Researcher: The target is a WGR domain-containing protein from Nitrobacteraceae.

Target sequence: MALQFHRVFEKMEIWSANSDGYSFTISFFEKFSGPGFQGRRGYVASWRPLYRGRGAIKIIGSPFKSFEEAEAACDAMLKHLMNDRAR

Starting binder sequence: MKEKLRELREIIRKIKRYMEENNVSPKVKEFVDDVFMSYLAYRKNPPTPQQVAAVYWYIQLLKRLYKKLRQ

Modeller: All the structures here, and every judgement of whether a change helps binding, are computed rather than measured.

Researcher: Is F31Q with K68R a gain-of-affinity pair?

Modeller: No, predicted affinity falls sharply, and no reliable bound structure emerges. In the starting binder, F31 on helix 2 lies against target V8, I14 and T25, while K68 on helix 3 lies along target F9, K11 and M12. Putting polar glutamine on a largely hydrophobic patch is the likelier problem, though the changes are not separated here.

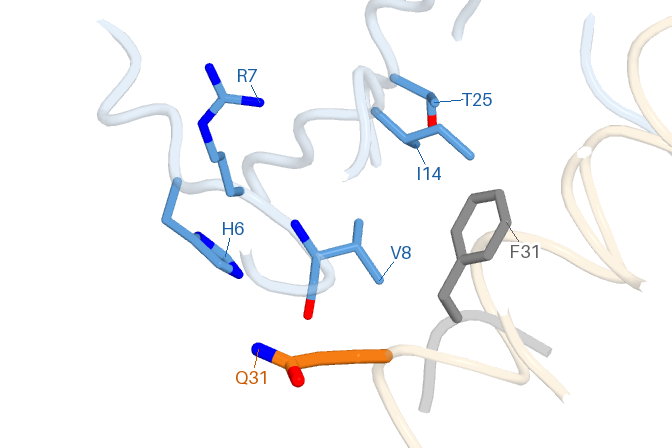
F31Q beside target V8, I14 and T25, with the old side chain gray, the new one orange and target residues blue. Dashes in these pictures mark polar contacts in a single prediction; only those that persist from model to model count as bonds in the text.

Researcher: Would you expect S38V with Y58W to help the binder engage?

Modeller: No, it should hinder engagement severely. Binder S38 touches target G55 and hydrogen-bonds to the backbone of A56. Valine has no hydroxyl for that bond and meets target R48 instead. Tryptophan at binder 58 keeps the tyrosine's contact with target A56, but binder Q50 loses hold of target K58 and I60. Either change could be responsible.

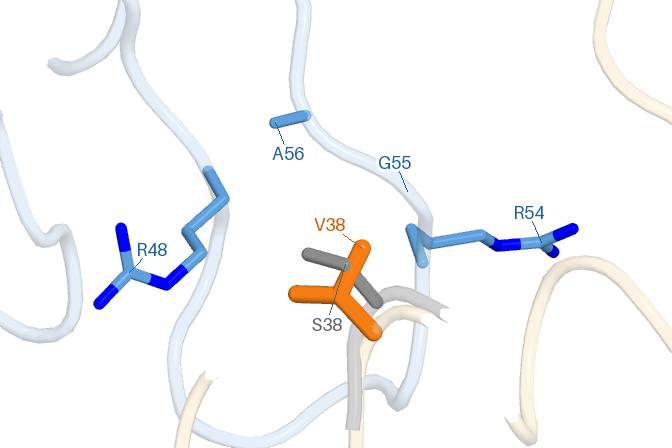
S38V with target R48, R54, G55 and A56.

Researcher: What is the expected outcome of E30N with Y56M?

Modeller: Binding is likely impaired relative to the starting design. Binder E30 only grazes target N18, and asparagine finds no lasting partner. Binder Y56 rests against target G34 and P35, whereas methionine keeps only P35. A flat ring may suit this glycine-proline loop better.

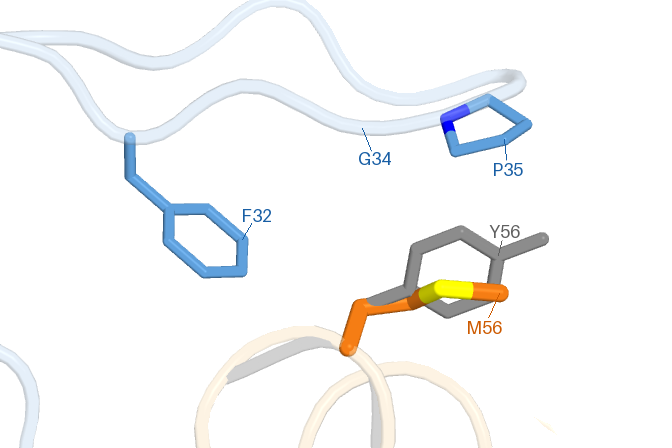
Y56M with target F32, G34 and P35.

Researcher: What verdict would you give E30R with A54G?

Modeller: Unfavourable; predicted binding goes down. Arginine at binder 30 makes no stable contact. Binder A54, on helix 3, fits against target A56 and I57, and glycine gives up both. Removing that methyl group may leave a gap and loosen the helix.

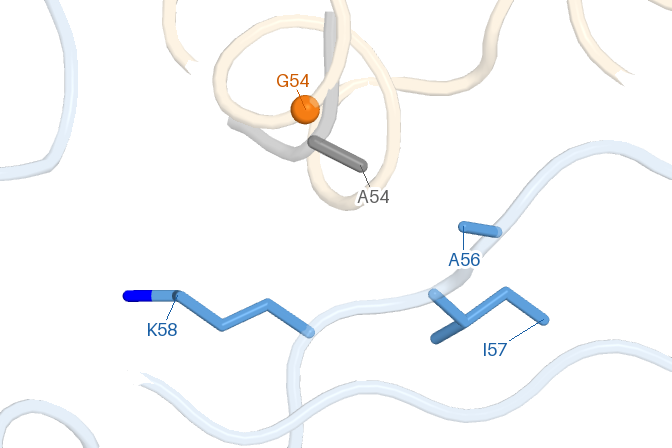
A54G with target A56, I57 and K58.

Researcher: Would A53F with Y56I be a step backward?

Modeller: Yes, modelled binding worsens. Phenylalanine at binder 53 keeps the alanine's contacts with target F37 and K58 and adds P35. Isoleucine at 56 keeps target P35 and trades G34 for F32. However, binder Q50 loses its backbone bond to target K58 and its contact with I60, so the added bulk may displace this end of helix 3.

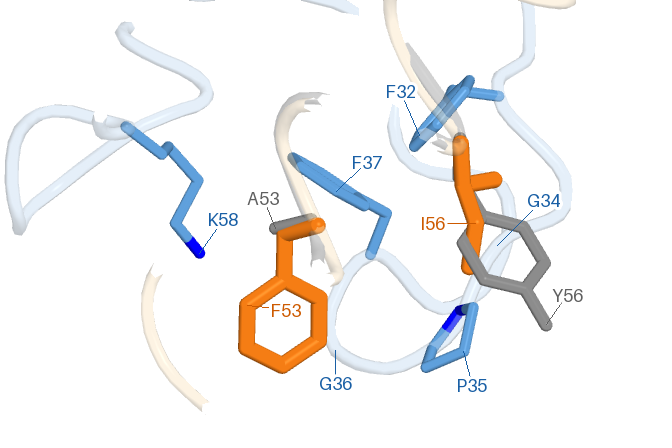
A53F and Y56I with target F32, G34, P35, F37 and K58.

Researcher: Does A41G with W57R gain affinity?

Modeller: No, the predicted loss is large, and the binder cannot be placed with confidence. Binder A41 touches target R54. Binder W57 fills a broad site that includes target F29, F32 and V44, and hydrogen-bonds to S27. Burying a charge among those hydrophobic side chains is probably costly.

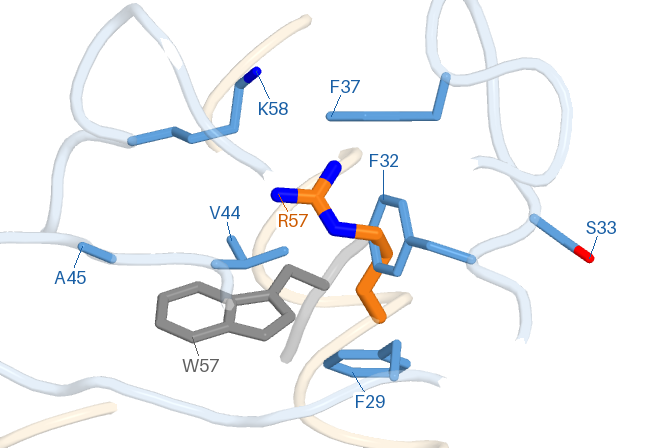
W57R, laid onto the earlier design's pose, with target F29, F32, F37 and V44.

Researcher: Should A41G with Y42W help engagement?

Modeller: Yes, it should help, and this becomes the working design. Glycine at binder 41 gives up close contact with target R54 and just brushes G53 to G55. Tryptophan at 42, also on helix 2, covers target G55 and A56, where tyrosine touched G55 and bonded to the A56 backbone. Binder N45 and Y58 gain hydrogen bonds to target G53 and S46 respectively, although Q50 and Q60 lose theirs to the target's backbone. A broad ring may suit this exposed loop, but the credit belongs to the pair. Since A41G is acceptable here, W57R looks like the cause of the previous loss.

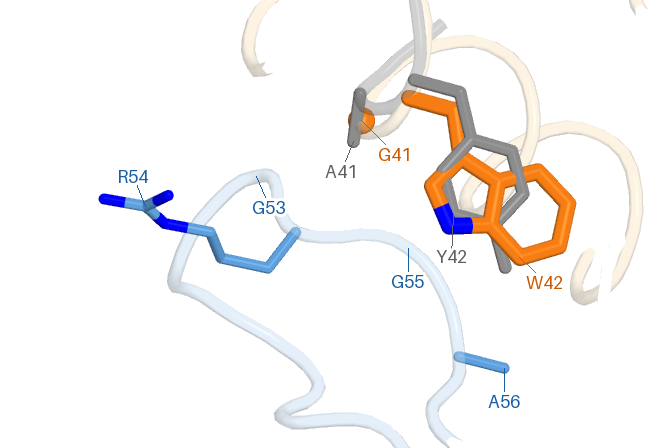
Y42W and A41G with target G53, R54, G55 and A56.

Researcher: How should A53I compare with the working design?

Modeller: Binding is likely impaired. Isoleucine keeps the alanine's contact with target F37 but loses K58, and binder Q60's restored bond to the backbone of target S33 evidently does not compensate. I infer that a small side chain fits best here, which also agrees with the design containing A53F.

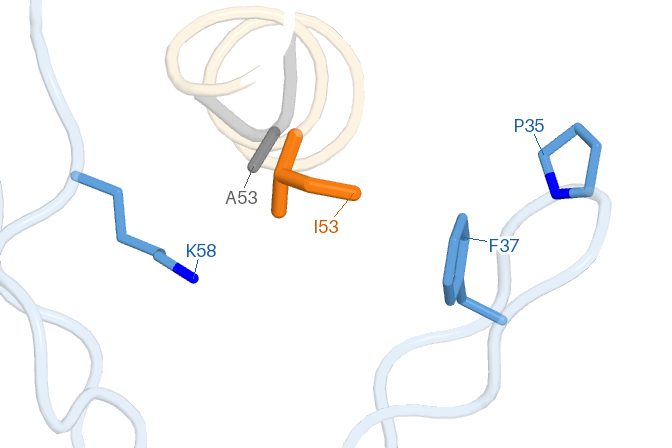
A53I with target P35, F37 and K58.

Researcher: What is your verdict on L61F?

Modeller: Unfavourable; computed binding drops. Binder L61, on helix 3, sits against target I14, S27 and F29. Phenylalanine keeps I14 and F29 and exchanges S27 for M12. Those similar contacts do not explain the drop, though the rigid ring may fit less comfortably.

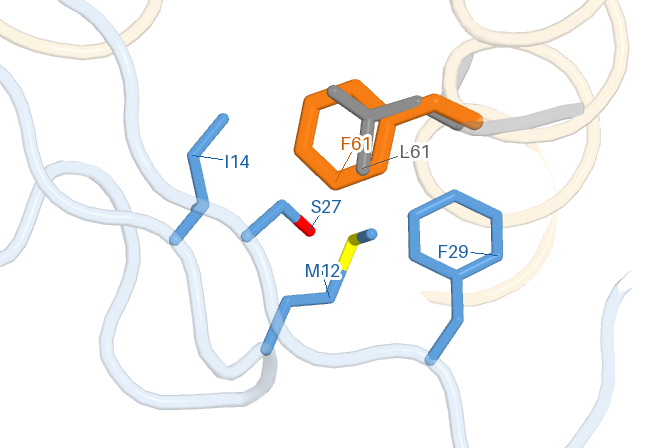
L61F with target M12, I14, S27 and F29.

Researcher: Would W57M set the binder back?

Modeller: No, it is a predicted step forward and joins the working design. Methionine keeps target F29, F32 and V44 while giving up the tryptophan's wider reach and its bond to S27. Binder Q50 regains its backbone bond to target K58, and binder A54 meets target I57 again. A slimmer, flexible hydrophobic side chain may let helix 3 settle better, even with less contact of its own.

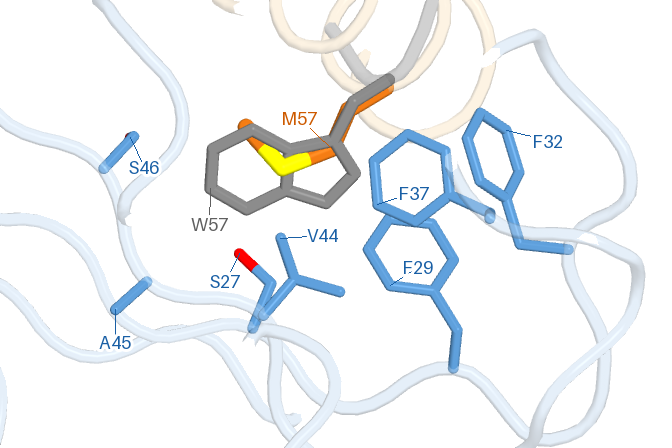
W57M with target S27, F29, F32, F37 and V44.

Researcher: Is E30R alone a gain-of-affinity substitution?

Modeller: No, predicted affinity is about the same, so E30 stays. Neither side chain holds on to the target, which probably explains why reversing the charge matters so little. This points to A54G as the trouble in the earlier pair, although the surrounding design has since changed.

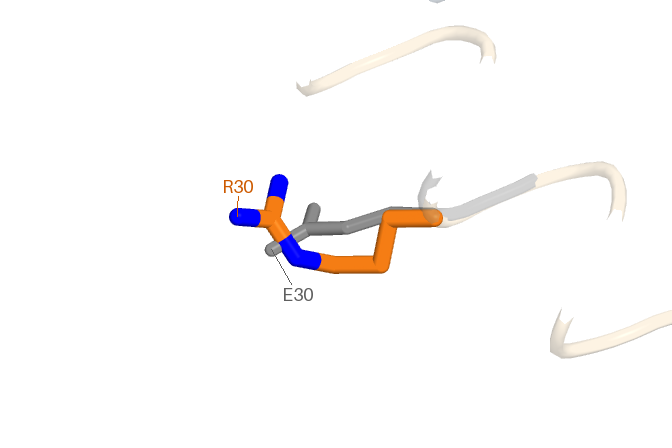
E30R, with no target residue close enough to be drawn.

Researcher: Would you expect Q50Y with K68Y to aid engagement?

Modeller: No, it should hinder it greatly. Binder Q50 contacts target K58 and I60 and makes a backbone-to-backbone bond with K58, and all of that disappears with tyrosine. Binder W42 and Y58 also lose hydrogen bonds, to target A56 and T25. Tyrosine at 68 keeps the lysine's partners, target F9, K11 and M12, so Q50Y is the stronger suspect.

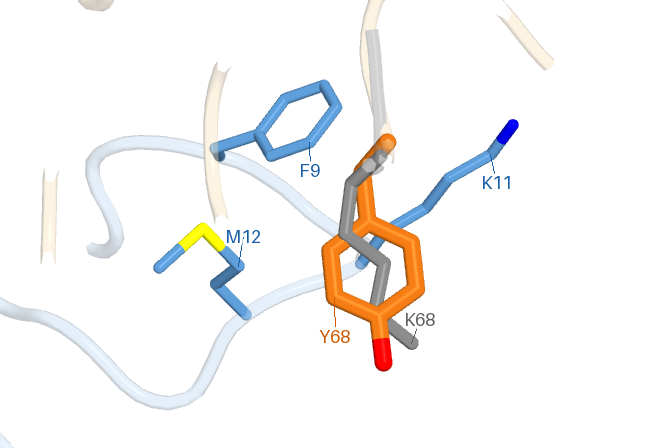
K68Y with target F9, K11 and M12.

Researcher: What outcome do you expect from K27A with L65E?

Modeller: Binding is likely much weaker than in the working design, with no trustworthy complex predicted. Binder K27 leans on target H6, and L65 on target F9 and M12. Alanine shortens the reach toward H6, while glutamate brings a charge to a greasy surface. The latter seems more damaging, but the pair cannot settle that.

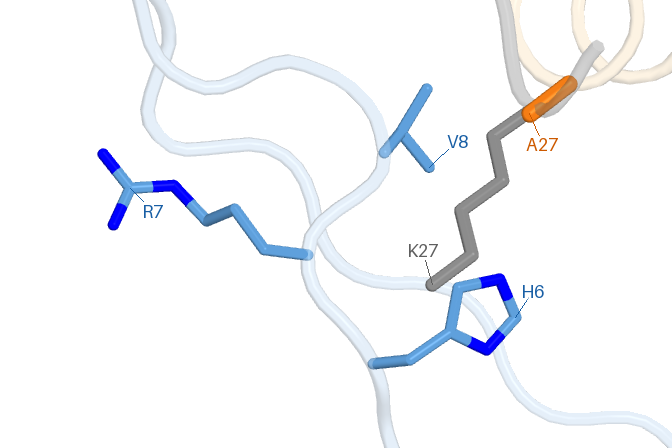
K27A, laid onto the earlier design's pose, with target H6, R7 and V8.

Researcher: And the verdict on V28A with D34S?

Modeller: Unfavourable; predicted binding declines. Both lie on helix 2. Binder V28 nestles against target F9, while alanine only skims V8 and F9. Binder D34 forms a salt bridge with target R48, which serine reduces to a hydrogen bond. Losing hydrophobic contact and losing charge pairing could both contribute.

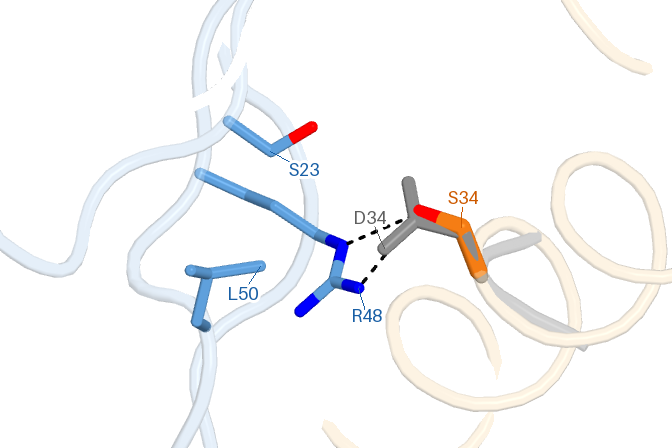
D34S with target S23, R48 and L50.

Researcher: Would N45R with Q60E be a step backward?

Modeller: No, the models show a step forward, and both enter the working design. Binder N45, in the loop between helices 2 and 3, has no lasting contact by now, and arginine only grazes target G53. Glutamate at 60 touches target F32, as glutamine did. Binder R64 gains target F29, while Y56 loses F32. These small shifts do not explain the gain or show which change produces it.

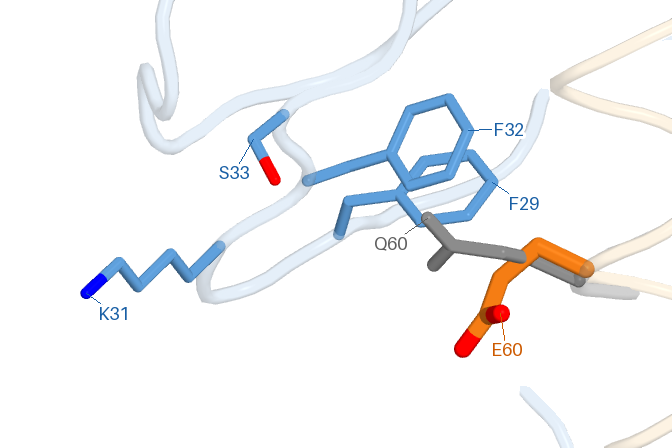
Q60E with target F29, K31, F32 and S33.

Researcher: Does S38F with M57F raise affinity?

Modeller: No, predicted affinity drops steeply. Phenylalanine at binder 57 reaches further than methionine, to target T25, S27 and S46 among others. Phenylalanine at 38 touches target A56 and I57 but cannot make the serine's hydrogen bond, and binder W42 comes away from target G55 and A56. A ring at 38 may pry that loop off. Both designs replacing S38 fare very poorly, though each carries another change.

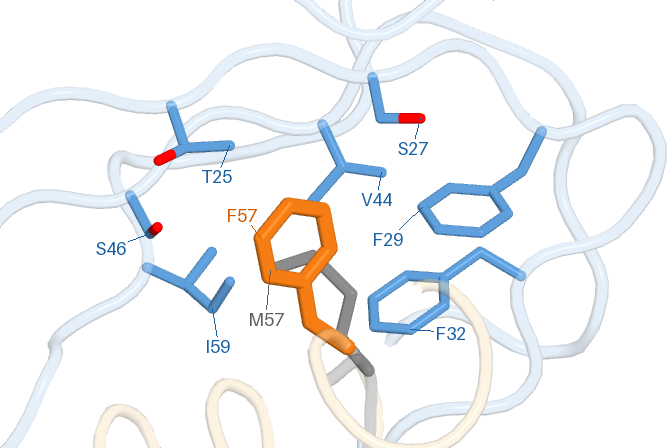
M57F with target T25, S27, F29, F32, V44 and S46.

Researcher: Would you expect K68R alone to help?

Modeller: No, predicted engagement seems unaffected, so K68 stays. Arginine keeps the lysine's contacts with target F9 and M12 and bonds to the backbone of K11, while binder Q50 loses a hydrogen bond to target K58. Either long, basic side chain appears to suit this spot, which supports blaming F31Q in the first design.

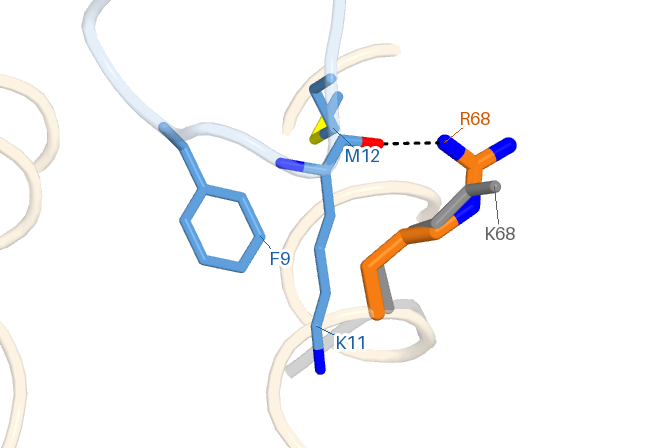
K68R with target F9, K11 and M12.

Researcher: Which design is best overall?

Modeller: The one carrying A41G, Y42W, N45R, W57M and Q60E. It has a confidently modelled interface and is predicted to bind far better than the start.

Final sequence: MKEKLRELREIIRKIKRYMEENNVSPKVKEFVDDVFMSYLGWRKRPPTPQQVAAVYMYIELLKRLYKKLRQ

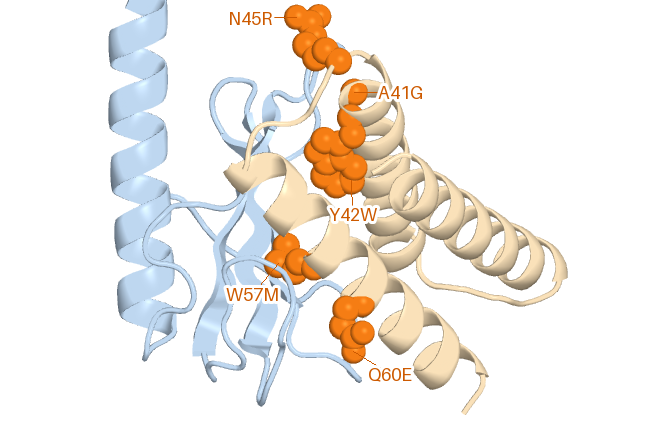
The whole final complex, with the target pale blue, the binder pale orange and side chains that differ from the start as orange spheres.

Researcher: What does this target want from a binder?

Modeller: The predictions favour hydrophobic binder residues V28, F31, L61 and L65 over the target surface formed by V8, F9, M12, I14 and F29. Flexible methionine is preferred to tryptophan at binder 57, beside target F29, F37 and V44. Along the target's G55 to I60 stretch, they favour binder S38 for its hydrogen bond, W42 together with G41, Q50 against target K58, and alanines at 53 and 54. Acidic D34 complements target R48, and binder Y56 and Y58 are best retained. R45 and E60 are favoured as a pair, while binder 30 accepts either charge and 68 takes lysine or arginine.

The predictions argue against polar or charged residues at binder 31, 57 and 65, bulk at 38, 50, 53 and 61, and glycine at 54, although most of those warnings rest on paired changes. Extra contact from one side chain is a poor guide when its neighbours lose their hold.